Client: The target is sortase from Corynebacterium, or one domain of it: MRRVTAILLIPALLLAACGKKEQDDVSAPAPETSISTSTTATPTPTKMENQSPPPATVGGFEMDGPAPVVGAQFASMPYELPLNPAGPQESMVRWVEGWGQNPSTVEQGTMYVLGHAWGQQKLVFNSISEVVTAAVNLNEPPQQVPAASGGTVGRYASDVLNGSRITMKDAAGNERVWIVDNAWLVDKYDAIEDAELMNENDKGRIILIACSVSGTQDLGYNVIVSGHLA

The starting binder is this nanobody: EVQLVESGGGLVQPGGSLRLSCAASGFTFSTYTMAWFRQAPGKEREFVAESDPGGNLRYGASVVGRFTMSRDDSKNTVYLQMNSLRAEDTAVYYCAAVLSGFGLVLLRYWGQGTLVTVSS

This is the structural model for those sequences.
């Protein structure tokens, strides 16, 4: 009979925002982000050897398509457990310092961006949570995909958001755009085993993470959106 | 110094009932999601139940309707009432504590487990 001592000392932990009793957990001062809004013309893209500068680490965040995110802002969050992106929860998304890339280095790997979703309020990633959750069938067996530790992990993928554009743009007008190429639900206790999710080395990739909610219920999944630089 | 101590396991006949307890110490209990998992010999660990800090409950499909989880924050303890037990419920049952509210769980504490055997 084997004794299982399960003390996990974990150097990296990601928790997606779930919960119906979320007070504004703002303990860090959120700097006011001045967003350059709504120009009718996108800044000139790079040509030849001239690459547009990457955006700064704060700015405006948006996504178009069937699960739009509008009027949001991005900033950093510390890699401190539990990961809980500070507010305002209706409009702030947060990339994680110390896990993957930041907006200035995103060409080198994966950038992880967290946002809240909740069943009774419209929080910043509710559109993503609701649309992707509705596009999958949780009553069927999940698709098995490679696990980080070997074997497989179950998830529910959908192409419902494919082709949506994610834009991060700073106050100076520097921007990057990703095109969504996948979305899925993975059980929150299994998400660390999802090898695709946890691959920090996928160059130019953004990962958006929210909780899966339906009505007032936390369904126990992370909702994941994947995209690559356009 | 984090400790989760399960108790209440044992031998029970099919159709019977058993109540498991998990006493916790070494962390701020009221801010953690508490969960039960089980592992039968030769199988992967299976989610059984969870209770978040607000007392919201979620159950695994194989146990919904038969098992009931509760928590008592004043005693830093969670319980699993197991009714209508079947041979398939035979497993080591583990208590777990995770931080509430967000997704990938890399900080998770496990108890040592308590064996439940459902057999004639």
């Amino acid at each position: 009979m084997r004794r299982v001592t399960a003390i996990l000392l974990i150097p990296a932990l990601l928790l997606a925002a779930c919960g119906k009793k979320e007070q504004d957990d703002v303990s860090a001062p959120a700097p006011e982000t001045s967003i350059s809004t709504s120009t009718t013309a996108t800044p000139t893209p790079t040509k030849m050897e001239n690459q547009s500068p990457p955006p700064a680490t704060v700015g405006g965040f948006e996504m178009d398509g069937p699960a739009p995110v509008v009027g949001a802002q991005f900033a950093s969050m510390p890699y401190e457990l539990p990961l809980n992106p500070a507010g305002p929860q209706e409009s702030m998304v947060r990339w994680v310092e110390g896990w993957g890339q930041n907006p200035s280095t995103v060409e080198q790997g994966t950038m992880y961006v967290l946002g809240h979703a909740w069943g009774q309020q419209k929080l910043v990633f509710n559109s993503i949570s609701e649309v992707v959750t509705a596009a999958v069938n949780l009553n069927e067996p999940p698709q098995q995909v490679p696990a980080a530790s070997g074997g497989t992990v179950g998830r529910y993928a959908s192409d419902v958001l494919n082709g949506s554009r994610i834009t991060m743009k700073d106050a100076a007008g520097n921007e990057r755009v990703w095109i969504v190429d996948n979305a899925w639900l993975v059980d929150k206790y299994d998400a660390i085993e999802d090898a695709e999710l946890m691959n920090e080395n996928d160059k130019g990739r953004i990962i958006l993470i929210a909780c899966s909610v339906s009505g007032t219920q936390d369904l126990g999944y992370n909702v994941i959106v994947s995209g690559h630089l356009a | 110094e984090v400790q989760l101590v399960e108790s209440g396991g044992g031998l029970v006949q099919p159709g019977g009932s058993l109540r498991l307890s998990c006493a916790a110490s070494g962390f701020t209990f009221s801010t953690y999601t508490m969960a039960w998992f089980r592992q039968a010999p030769g199988k992967e660990r299976e989610f059984v139940a969870e209770s978040d800090p607000g007392g919201n409950l979620r159950y695994g499909a194989s146990v919904v309707g038969r098992f009931t989880m509760s928590r008592d924050d004043s005693k830093n303890t969670v319980y699993l009432q197991m009714n209508s037990l079947r041979a398939e419920d035979t497993a080591v049952y583990y208590c777990a504590a995770v931080l509430s509210g967000f997704g990938l769980v890399l900080l998770r504490y496990w108890g040592q487990g308590t064996l439940v055997t459902v057999s004639s």

Where does it sit?

Consultant: All structures and outcomes here are computed, and none is measured. Numbering runs sequentially along each chain. The site spans the target's helix around Lys188 and Tyr189, loops carrying Pro82, Leu83, Trp99 and His116, and neighboring strands. The binder's Ala35, Phe37, Phe47 and Val98 surround Tyr189, while its Glu50 hydrogen-bonds to that tyrosine and forms a salt bridge with Lys188. Its CDR3 loop adds hydrophobic contacts. Each round is compared with the reference, the best design so far.

Client: What happens with E50Y and F102S?

Consultant: The model rates binding much less likely. No reliable pose emerges. Tyrosine cannot supply CDR2 Glu50's salt bridge, and serine lacks the ring that CDR3 Phe102 lays against the target's Leu83, Pro85 and His116. Either loss could matter.

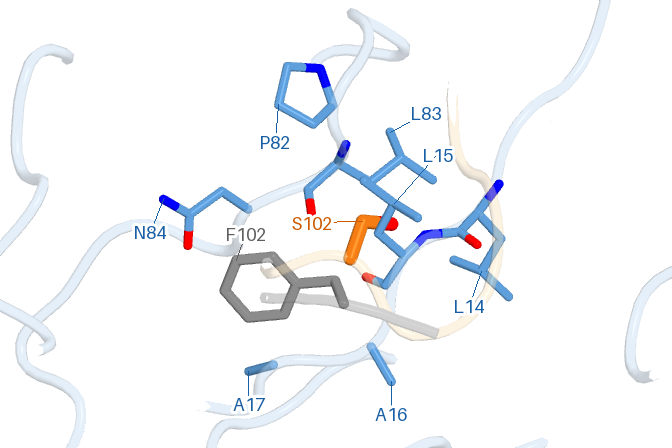
F102S near target Pro82, Leu83 and Asn84; in close-ups, old side chains are gray, new ones orange and target residues blue. Dashes in these pictures mark polar contacts in a single prediction; the text follows the consensus of the predictions, so the two can differ.

Client: And R58T with V105T?

Consultant: This pair is less likely to bind, by the model, and its placement is uncertain. CDR2 Arg58 rests on the target's Gly220, close to the like-charged Lys188, while CDR3 Val105 grazes Lys188 and Ile192. Any relief of repulsion may be outweighed by lost packing or a more polar position 105.

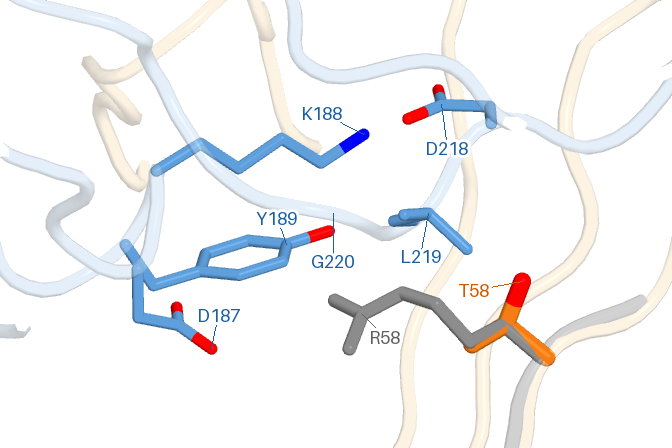
R58T with target Lys188, Tyr189 and Gly220.

Client: What about G101V and G103L, in CDR3?

Consultant: Predicted binding becomes less likely. The glycines only brush the target, Gly101 at Ala16 and Ala17, Gly103 at Lys188 and Asn222. Branched side chains might crowd or stiffen the loop, though there is no dependable pose to show it.

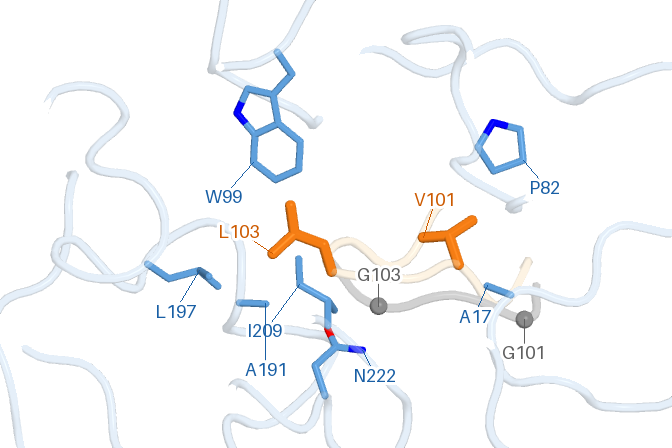
G101V and G103L with target Ala17, Pro82 and Asn222.

Client: Next, F102W with L106F?

Consultant: The modelled chance of binding is about the same, so the reference stays. The pose changes: the binder's Trp102 keeps the old ring's partners, extends to target residues including Met77, Arg94 and Leu114, and hydrogen-bonds to Pro85's backbone. CDR3 position 106 trades Ile192 for Leu81 and Leu83. Broader contact need not mean a better design.

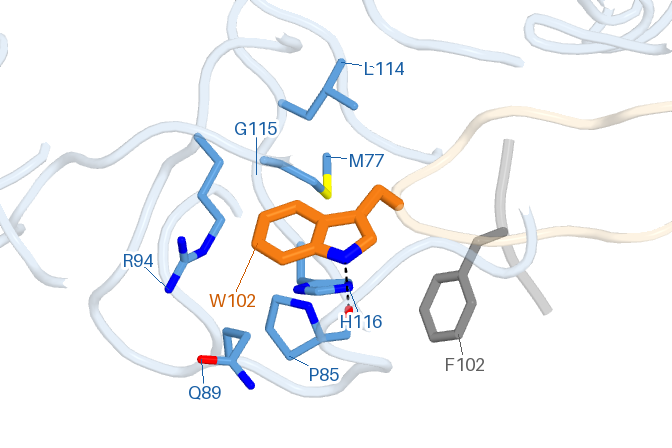
F102W with target Met77, Pro85, Leu114 and His116.

Client: How do G103R and L104D fare?

Consultant: They leave the design far less likely to bind, in the model's view. No clear pose results. In CDR3, tiny Gly103 becomes large and charged, and Leu104, which lies against the target's Trp99, becomes an acid probably ill suited to that hydrophobic surface.

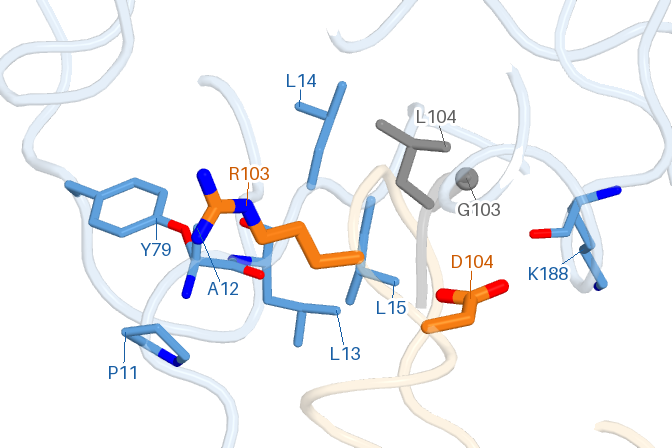
G103R and L104D with target Leu14, Tyr79 and Lys188.

Client: And S100E with G101S?

Consultant: The model finds this design more likely to bind, and it becomes the reference. CDR3 Ser100 has no lasting contact, whereas Glu100 lies against the target's Lys188 and forms a salt bridge. Where Gly101 hardly meets the target, Ser101 touches Pro82 and Asn84 and hydrogen-bonds to the backbone of Leu83 and Asn84. Both plausibly help anchor the loop.

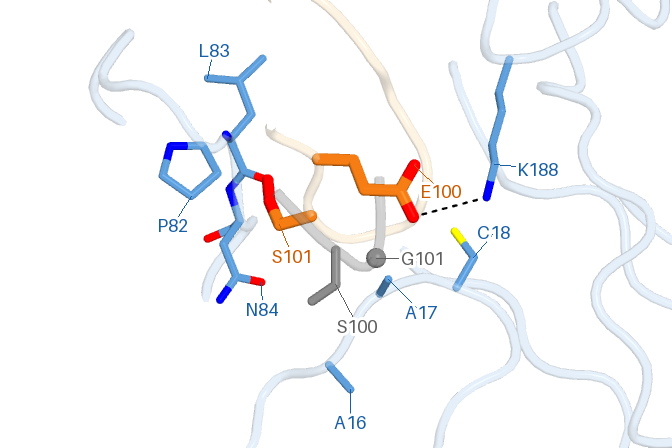
S100E and G101S with target Pro82, Leu83, Asn84 and Lys188.

Client: What do E100S and L104I do?

Consultant: Binding is much less likely, by the model. The binder's Ile104 keeps the target's Trp99 and adds Ile209, and its Val105 gains contacts with Lys188 and Tyr189. However, Ser100 gives up the salt bridge, and Ser101 loses its bond to Asn84's backbone. The missing charge is a plausible cause, but isoleucine's branching may contribute.

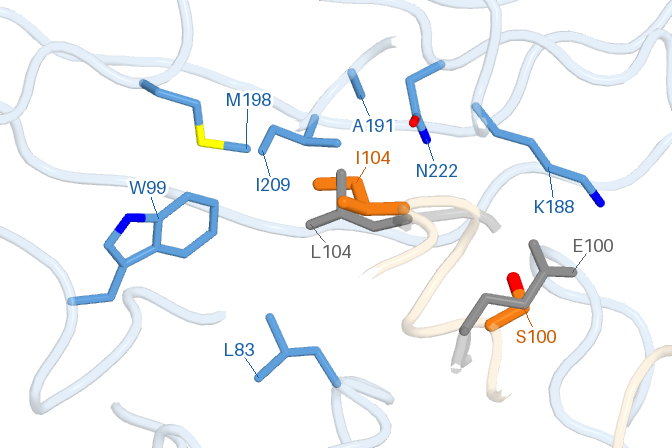
E100S and L104I with target Trp99, Lys188 and Ile209.

Client: What about F102K with L106F?

Consultant: The predicted likelihood of binding falls sharply. No trustworthy pose appears. In the reference, Phe102 nestles among the target's Pro85, Leu114, His116 and Ile209, and Leu106 against Tyr79, Leu81 and Leu83. L106F is tolerated earlier alongside F102W, so suspicion falls on placing lysine's charge in a largely hydrophobic pocket.

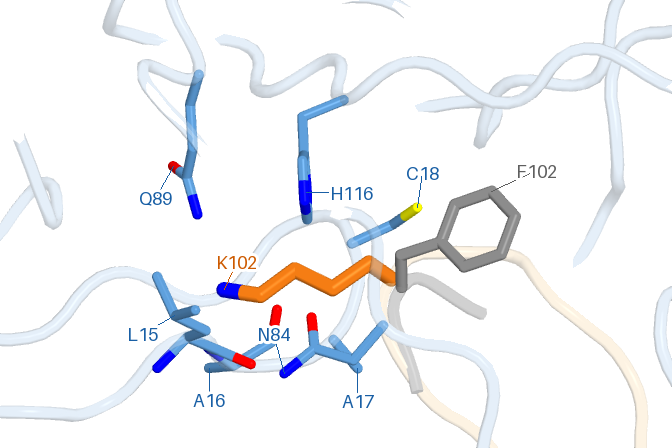
F102K with target Asn84, Gln89 and His116.

Client: And L104S with L107Y?

Consultant: By the model, that variant is far less likely to bind. Its pose is unresolved. Serine is probably too small and polar to cover the target's Trp99 as Leu104 does. CDR3 Leu107 only skims the target's Leu81, and tyrosine's effect there cannot be separated out.

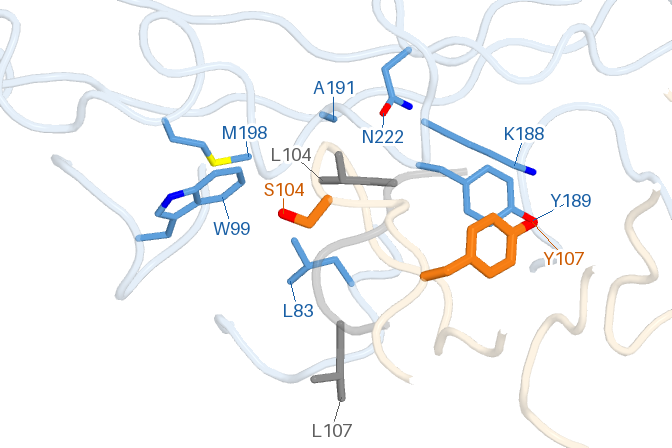
L104S and L107Y with target Leu83, Trp99 and Met198.

Client: How about D52Y and S101R?

Consultant: The model makes binding much less likely. CDR2 Asp52 scarcely reaches the target's Lys20, while Tyr52 hydrogen-bonds to Lys188 and Asp218. But Arg101 keeps only Pro82, losing serine's hydrogen bonds. The pose shifts, and despite new contacts with Cys211 and Tyr189, the binder's Ala35 leaves Tyr189, Phe102 leaves Ile209 and Leu106 leaves Leu83. These losses may outweigh the gains.

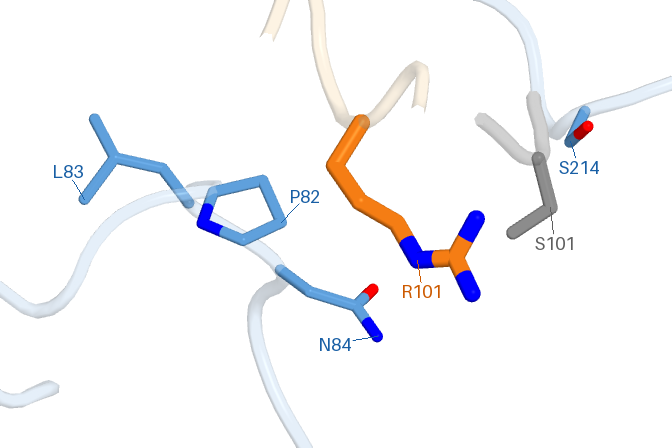
S101R with target Pro82, Leu83 and Asn84.

Client: And S101R paired with R58K?

Consultant: This too is far less likely to bind, according to the model. There is no settled pose. Lysine retains the positive charge that binder Arg58, resting on the target's Leu219, holds near Lys188. Both rounds with Arg101 suggest that a long side chain fits poorly where serine meets the target's backbone, though neither isolates it.

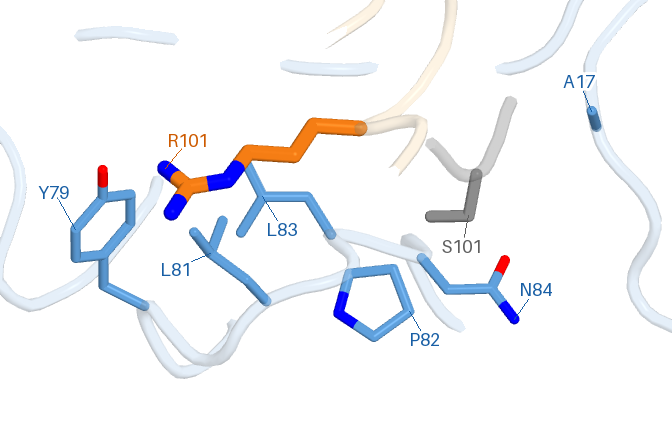
S101R with target Leu81, Pro82 and Asn84.

Client: What follows from L99R and L106P?

Consultant: A steep drop in the modelled chance of binding. The variant cannot be placed reliably. Arginine brings charge where CDR3 Leu99 meets the target's Pro82. Proline may distort the loop and lose Leu106's fit against Tyr79, Leu81 and Leu83.

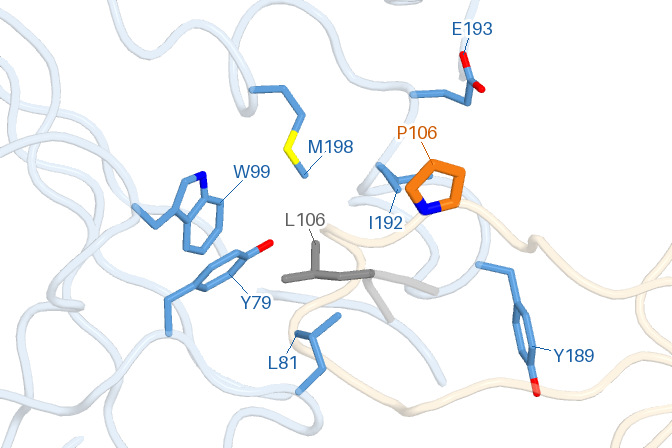
L106P with target Tyr79, Leu81 and Trp99.

Client: And N56I with V105I?

Consultant: The model judges this design much more likely to bind, making it the reference. CDR2 Asn56 grazes the target's Lys20, and Ile56 has no persistent contact. Ile105 keeps valine's contact with Lys188 and adds Tyr189. The binder's Phe102 gains a backbone-to-backbone hydrogen bond with Leu83, and Leu106 reaches Met198. Meanwhile, Glu100 keeps its salt bridge but loses its packing, and Ser101 loses its bonds to the target's backbone. Isoleucine may fill the space at 105 better, but Val105 also reaches Tyr189 in poorer variants, and neither replacement is tested alone.

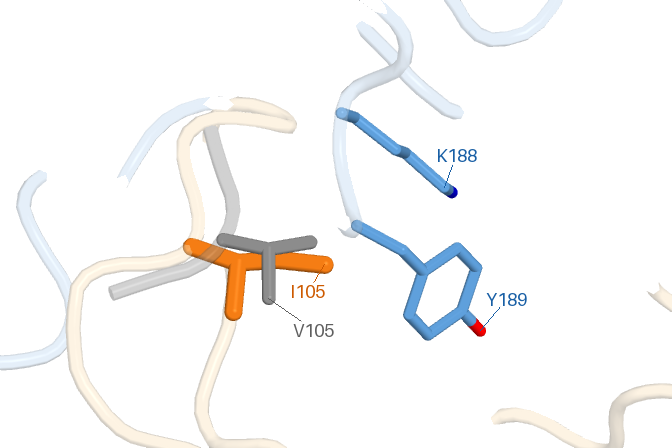
V105I with target Lys188 and Tyr189.

Client: What about E50W and I105E?

Consultant: Predicted binding is far less likely. No convincing pose forms. Tryptophan removes the charge that binder Glu50 pairs with the target's Lys188, and glutamate replaces Ile105's hydrophobic surface beside Lys188 and Tyr189. An acid at 105 apparently cannot make up for these losses.

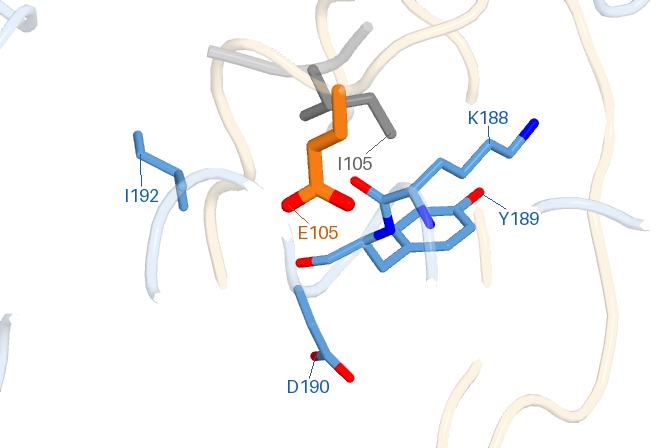
I105E with target Lys188, Tyr189 and Ile192.

Client: And L99D with G103Y?

Consultant: They make binding much less likely, by the model. In a different pose, the binder's Asp99 touches the target's Leu83 instead of Leu81 and Pro82. Gly103's backbone hydrogen bond to Asn222 gives way to Tyr103 lying against Ala17 and bonding to its backbone. Added charge at 99 or bulk at 103 may dislodge the loop.

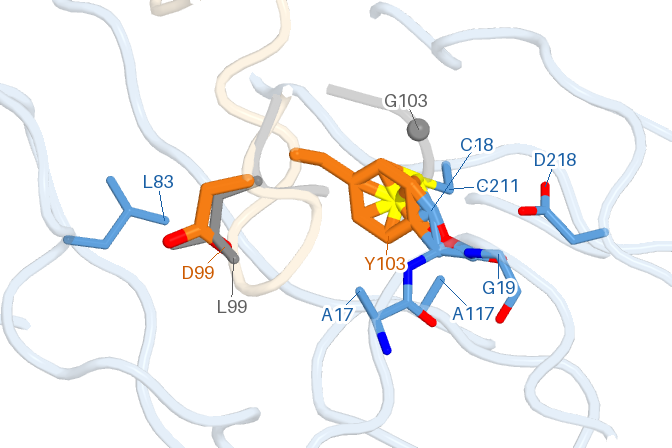
L99D and G103Y with target Ala17, Leu83 and Cys211.

Client: Which design is best overall?

Consultant: The one carrying N56I, S100E, G101S and V105I, which the model places confidently and rates far more likely to bind than the start: EVQLVESGGGLVQPGGSLRLSCAASGFTFSTYTMAWFRQAPGKEREFVAESDPGGILRYGASVVGRFTMSRDDSKNTVYLQMNSLRAEDTAVYYCAAVLESFGLILLRYWGQGTLVTVSS

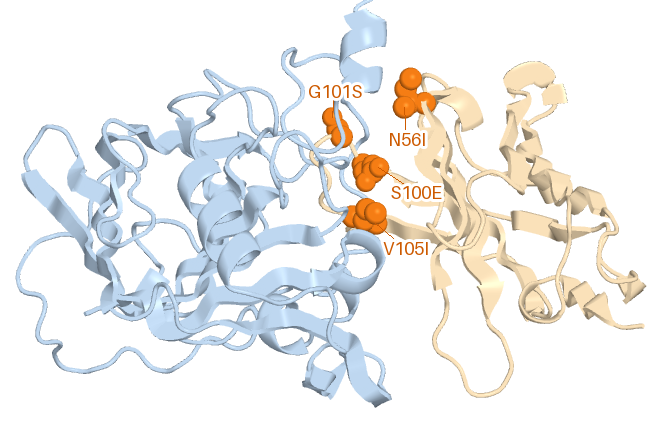
The final complex, with the target pale blue, the binder pale orange and side chains differing from the start as orange spheres.

Client: So what does this target want from a binder?

Consultant: The predictions favor acids at binder positions 50 and 100 for the target's Lys188, and a hydrophobic cradle of Ala35, Phe37, Phe47, Val98 and Ile105 for its Tyr189. They favor an aromatic ring at 102 against the target's Pro85, Leu114, His116 and Ile209, with leucines at 99, 104 and 106 covering its Leu81, Pro82 and Trp99. Small residues suit the positions flanking that ring: serine at 101, hydrogen-bonded to the target's Asn84, and glycine at 103, by Asn222. The binder's Arg108 adds a salt bridge to Glu193, though no round tests it.

They disfavor losing either acid, adding bulk at 101 or 103, putting charged or small polar residues at CDR3's hydrophobic positions, and proline at 106. Because replacements always come in pairs, each single-position preference remains an inference.